The surface covered by the binder centered on a target helix, where a small hydrophobic patch lay among charged side chains and polar loops. The target was a helix-turn-helix protein from Bacteroidota, and the binder a helical minibinder of 91 residues. All structures and binding effects described here were computed rather than measured.

Target sequence: MTNKKQINRLKIVLVEQNRTNKWLAEQLGKNITTVSRWCTNETQPAIETMIEIAGILKVDVRELLVSTKQENK

Starting binder sequence: SEEELRRARQKLRDARREFRERPRDAAALRDAAEFIARGWTILEDLEDDEELAREVERLMRRFRRLLRRVRRAERAVAAAEEEEEEEEEGQ

Predicted structure:
């Protein structure tokens, strides 16, 4: 079980596509530390940045987020 | 280091256990994916170790292969839930 609140699944998509944090940082023109913090869910990218990332990775933006359809009650 | 490699192997075992025990449980599949992400991160930190490079590569391939299976199972669970909702509405 993960102890951090899961909000984004960015790292999972990167692993699936065999891409590194450094590669994504280069694609976005961002510092690698910024991307690393997103991957650990320490911080979250802005919604516009999520859309940009989804375009870069050629996935639906919903794949970058934890599903909210899960039974939580 | 060998301790870091041991920790990555444990993450692979943890992910396999979650997937094997509850292959149709969305929460278990999510936990398996998280174990994979954590193991992969450990292996990224070991990429510069020439003595471990072959083992690191092998484990990364195993993590990616398992992740593909986990993600396929997640999609199957989501599709089954969607089909169930449609049947209830069509009744």
């Amino acid at each position: 079980m993960t102890n951090k609140k899961q909000i984004n699944r960015l790292k999972i998509v990167l692993v699936e596509q065999n891409r590194t944090n450094k590669w994504l940082a280069e694609q976005l023109g961002k510092n690698i530390t910024t991307v690393s913090r997103w991957c650990t869910n320490e911080t979250q990218p802005a919604i516009e940045t999520m859309i940009e990332i989804a375009g870069i990775l050629k996935v639906d933006v919903r794949e970058l987020l934890v599903s909210t359809k899960q039974e939580n009650k | 280091s060998e301790e870091e490699l041991r920790r990555a192997r444990q993450k692979l075992r943890d992910a396999r256990r979650e997937f094997r025990e509850r292959p149709r449980d969305a929460a278990a599949l999510r936990d398996a994916a998280e174990f994979i992400a954590r193991g992969w991160t450990i292996l990224e930190d070991l990429e510069d170790d020439e003595e471990l490079a072959r083992e690191v590569e092998r484990l990364m391939r195993r993590f990616r292969r398992l992740l593909r299976r986990v993600r396929r199972a997640e999609r199957a669970v989501a599709a089954a839930e969607e089909e169930e909702e449609e049947e209830e509405e069509g009744q």

At the outset, the binder's second and third helices laid Ala33, Trp40 and Leu67 over the patch formed by target Ile12 and Val15. Around it, binder Glu44, Arg71 and Glu74 formed salt bridges with target Lys11, Glu16 and Arg9, respectively. Each variant was compared with the baseline, the best design up to that point.

For the binder carrying E4L and E85P, predicted association was favored over the starting design. Neither position 4, in the first helix, nor position 85, in a loop, steadily touched the target before or after. Elsewhere, binder Trp40 gained contact with target Asn18 and binder Glu44 with the backbone of target Asn21, while other contacts lapsed. Any effect was presumably indirect, and both mutations entered the baseline.

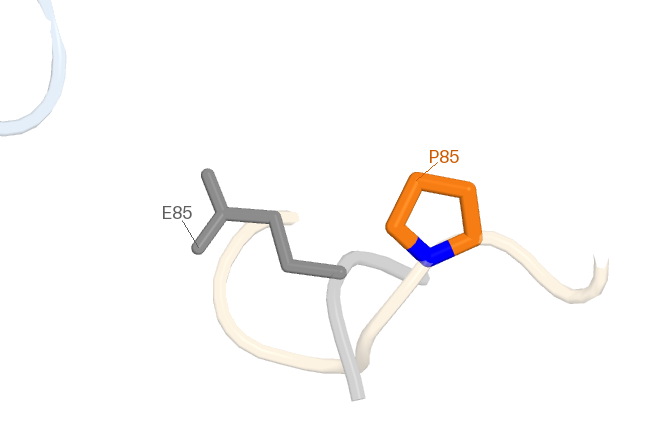
E85P, with the old binder laid onto the new pose: old side chain gray, new orange, and target residues, blue when drawn, out of range. Each close-up shows one of several predicted models, with close polar atoms joined by dashes; the description keeps to bonds found in a majority of the models.

With L4E and R7V, the modelled binder held the target less firmly. Both first-helix positions remained without steady target contact. Binder Trp40 lost target Asn18 again, but the contacts offered no clear cause, and the baseline stood.

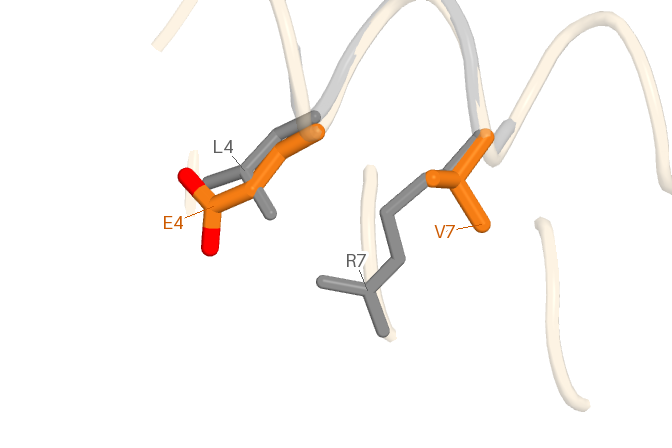
L4E and R7V, with the old binder laid onto the new pose and no target residue nearby.

The A37R and E44Q variant's predicted engagement faded sharply, leaving no reliable model of the complex. In the binder's second helix, Ala37 had rested against target Lys11 while Glu44 paired with its charge. A bulky cation beside that lysine, the loss of the salt bridge, or both could have been responsible.

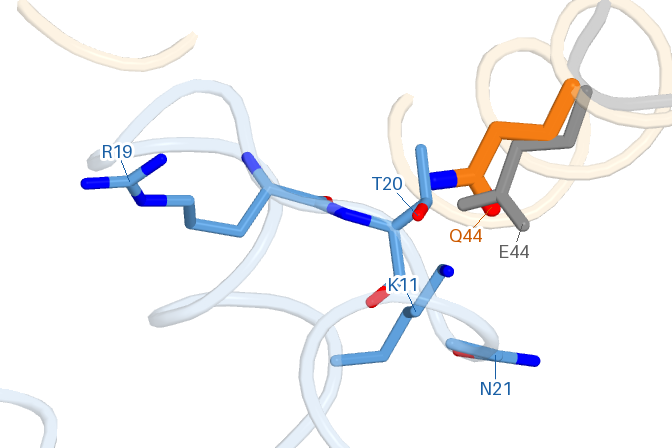
E44Q laid onto the earlier pose, beside target Lys11, Arg19, Thr20 and Asn21.

The E83A variant was computed to bind about as strongly as the baseline and was not retained. This loop position had no lasting target contact with either side chain.

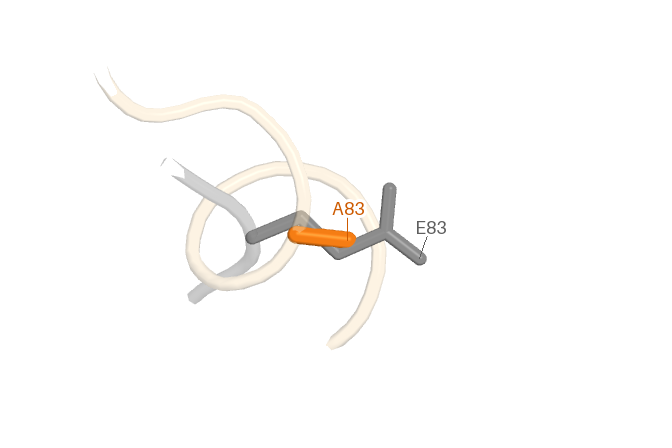
E83A, with no target residue close enough to draw.

E44Q with R71N was expected to weaken binding greatly, and the binder could not be placed with confidence. Binder Arg71 had lain against target Ile12 and paired with target Glu16. Neutral amides could replace neither that salt bridge nor the one to target Lys11, although the cost of each loss was not separated.

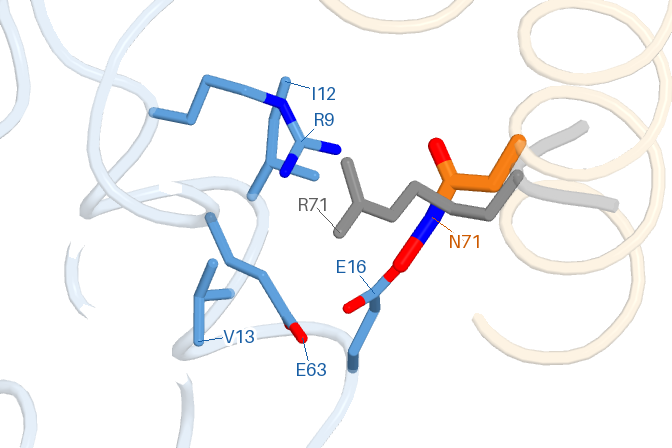
R71N beside target Arg9, Ile12, Glu16 and Glu63.

For the binder carrying A37F, predicted association was strongly disfavored, and no dependable binding arrangement emerged. Since the original alanine sat directly against target Lys11, an aromatic ring probably needed more room than the interface allowed.

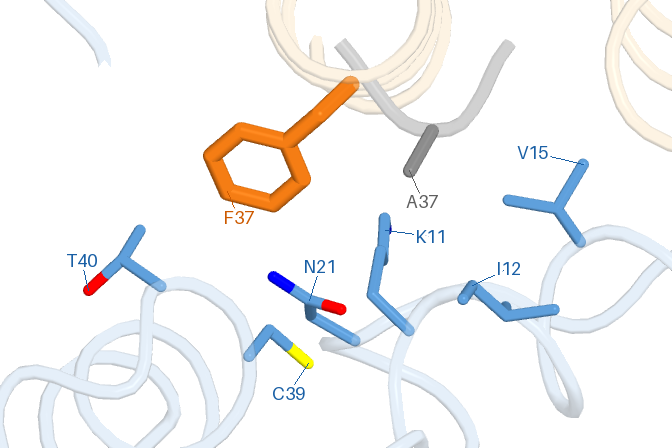
A37F among target Lys11, Ile12, Val15 and Cys39.

With A76R, the modelled binder held the target about as firmly. Neither residue at this third-helix position engaged the target steadily, and the baseline kept its alanine.

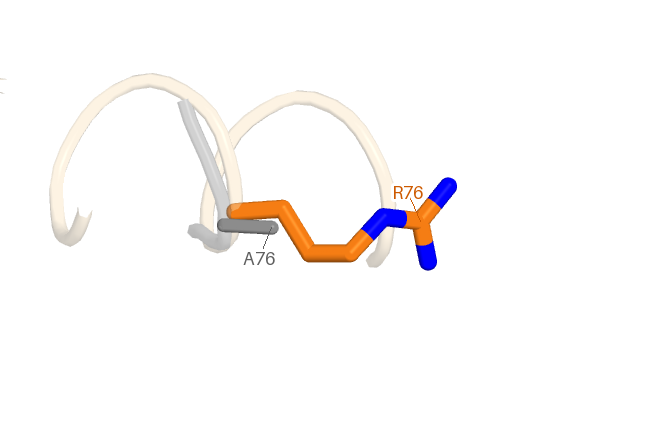
A76R, with no target residue in range.

The T41D and F63L variant's predicted engagement intensified. Binder Thr41, in the second helix, had only grazed target Lys11, whereas Asp41 formed a salt bridge with it alongside binder Glu44. Binder Trp40 also settled against that lysine. Position 63, in the third helix, stayed off the interface, so the added charge pair was the likelier cause, though it was not tested alone. Both mutations were carried forward.

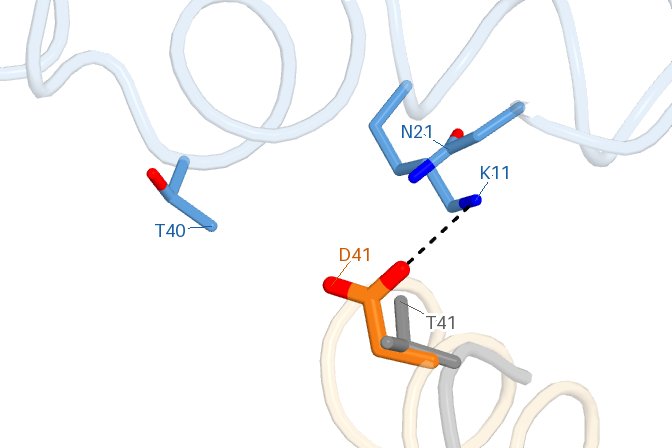
T41D beside target Lys11, Asn21 and Thr40.

The A37V variant was computed to bind about as strongly as the new baseline. Valine reached target Ile12 and Val15 as well as Lys11, but binder Trp40 lost its contact with the lysine. The site apparently accepted modest extra bulk without profiting from it, and alanine remained.

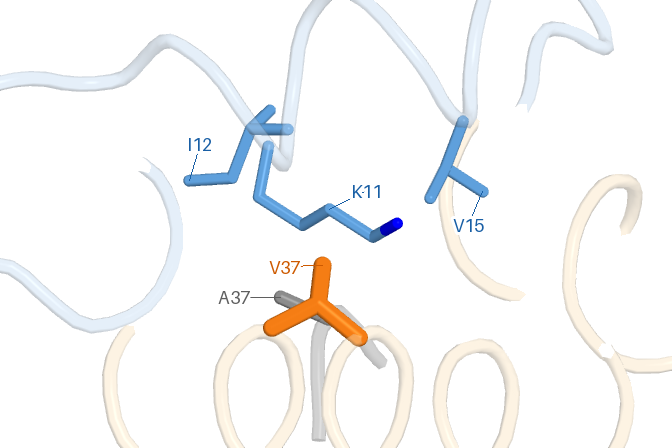
A37V beside target Lys11, Ile12 and Val15.

E44R was expected to weaken binding severely. Besides pairing with target Lys11, the glutamate had rested on target Thr20 and accepted a hydrogen bond from the backbone of target Asn21. Arginine kept none of these interactions and put positive charge near the lysine, plausibly turning attraction into repulsion.

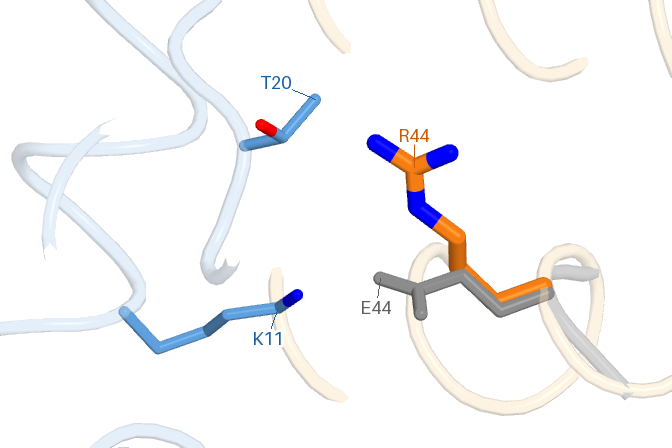
E44R near target Lys11 and Thr20, with the old binder laid onto the new pose.

With E34S and E47G, both in the second helix, the modelled binder held the target less firmly. Serine scarcely reached target Gln6, against which binder Glu34 had packed, and glycine gave up a marginal contact with target Thr20. Glycine may also have loosened the helix, but neither mutation was isolated.

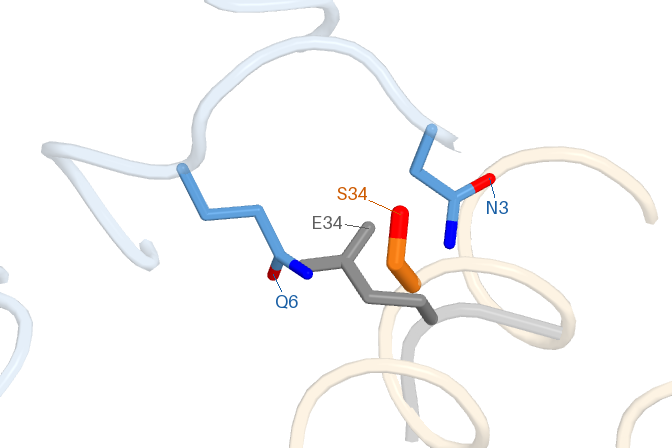
E34S beside target Asn3 and Gln6.

The E34K and R71A variant's predicted engagement fell steeply. Binder Lys34 still lay against target Gln6, but Ala71 lost the arginine's packing against target Ile12 and its salt bridges to target Glu16 and Glu63. Binder Glu74 also parted from target Arg9. These losses suggested position 71 as the main cause.

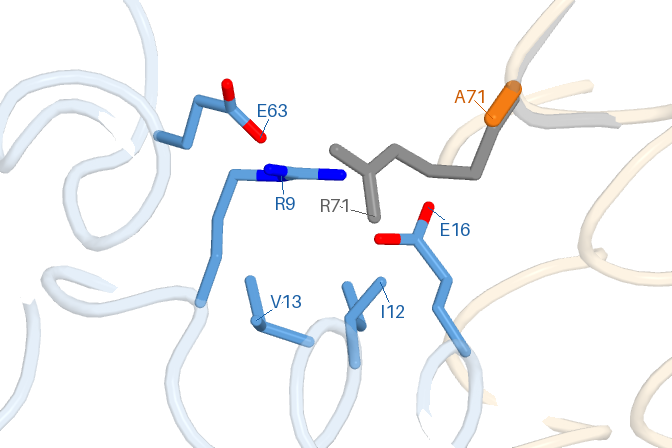
R71A beside target Arg9, Ile12, Glu16 and Glu63.

The A32L and D41L variant was computed to bind far less strongly than the baseline. Position 32, in the second helix, made no steady target contact either way. Binder Leu41 touched target Lys11, Cys39 and Thr40 but forfeited the salt bridge. Nonpolar contact seemed a poor substitute for charge here, although A32L may have contributed.

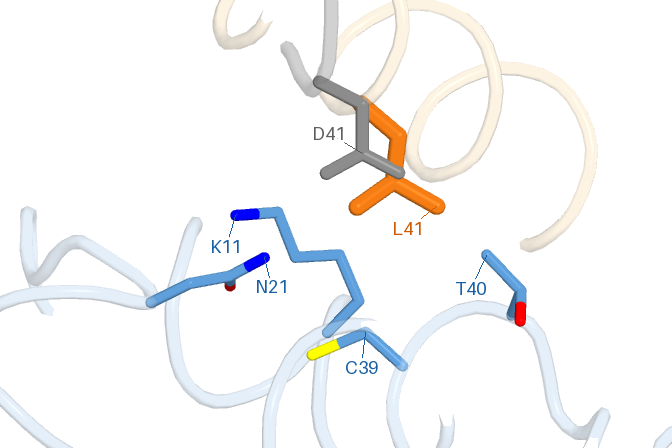
D41L among target Lys11, Asn21, Cys39 and Thr40.

E44K was expected to weaken binding drastically, and it yielded no trustworthy complex. Like arginine, lysine reversed the charge facing target Lys11, strengthening the inference that this position needed an acid.

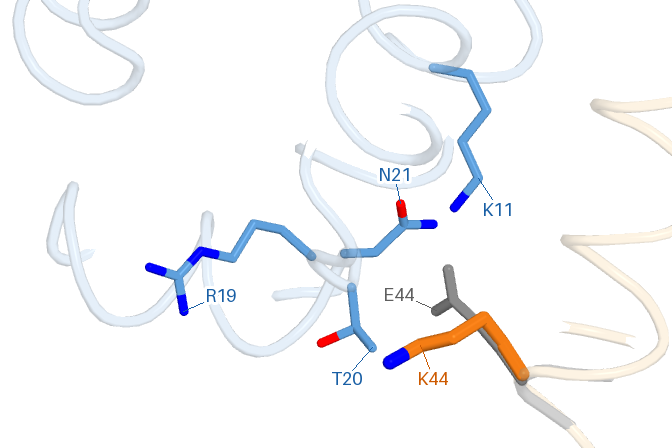
E44K laid onto the earlier pose, near target Lys11, Thr20 and Asn21.

For the binder carrying E44V and L67F, predicted association was heavily disfavored, and its placement was uncertain. Valine removed the carboxylate facing target Lys11. Phenylalanine replaced a third-helix leucine fitted against target Ile12, Val15 and Glu16, but any harm from the ring could not be distinguished from the loss of the acid.

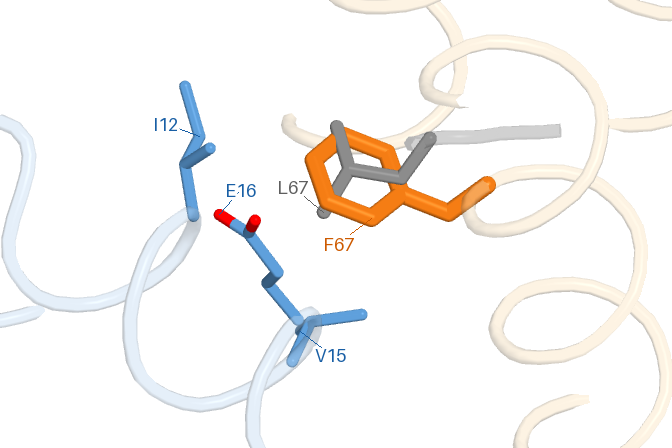
L67F beside target Ile12, Val15 and Glu16.

With E34P and E44M, the modelled binder held the target much less firmly and found no well-defined position. Methionine offered length without the charge to pair with target Lys11, while proline may have distorted the second helix where it met target Gln6.

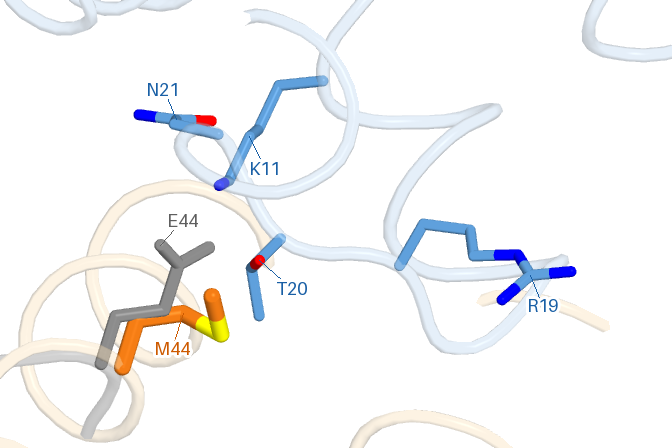
E44M laid onto the earlier pose, near target Lys11, Thr20 and Asn21.

The A33L variant's predicted engagement strengthened. Binder Ala33, in the second helix, had merely brushed target Arg9 and Ile12, whereas leucine packed against the isoleucine. The longer side chain probably covered more of the hydrophobic patch, and the mutation was kept.

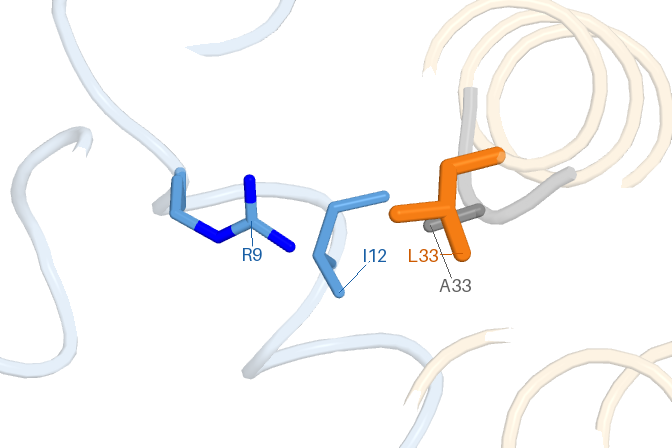
A33L beside target Arg9 and Ile12.

The best design overall thus carried E4L, A33L, T41D, F63L and E85P. It was predicted to bind far better than the starting design, with a confidently modelled interface.

Final binder sequence: SEELLRRARQKLRDARREFRERPRDAAALRDALEFIARGWDILEDLEDDEELAREVERLMRRLRRLLRRVRRAERAVAAAEEEEPEEEEGQ

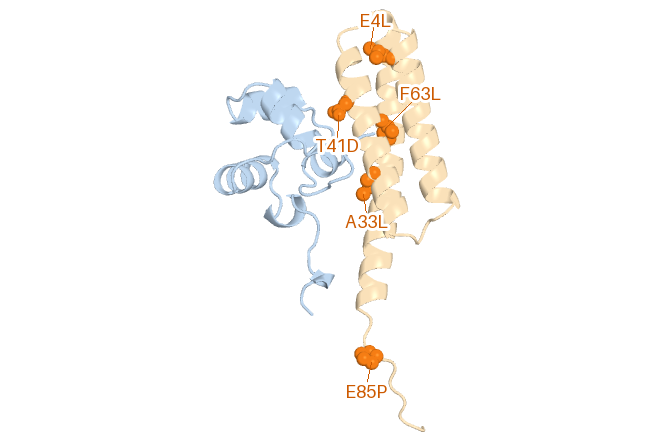
The whole final complex, with the target pale blue, the binder pale orange and side chains changed from the start as orange spheres.

The predictions favored a binder that met target Lys11 with acids and covered target Ile12 and Val15 with nonpolar side chains. Binder Asp41 and Glu44 supplied the charge, with the firmest evidence at position 44, while Leu33, Trp40 and Leu67 supplied the cover. Binder position 37 suited a small residue, alanine or valine. At the rim, binder Arg71 and Glu74 paired with target Glu16 and Arg9, binder Glu34 hydrogen-bonded to target Gln6, and binder Arg64 to the backbone of target Val15 and Glu16. The roles of binder Trp40, Arg64 and Glu74 rested on contacts alone, since they were never mutated.

The predictions argued most directly against a positive charge at binder position 44 and an aromatic ring at 37. Paired mutations also counted against neutral residues at 44, leucine in place of the acid at 41, and shorter, uncharged replacements for Arg71.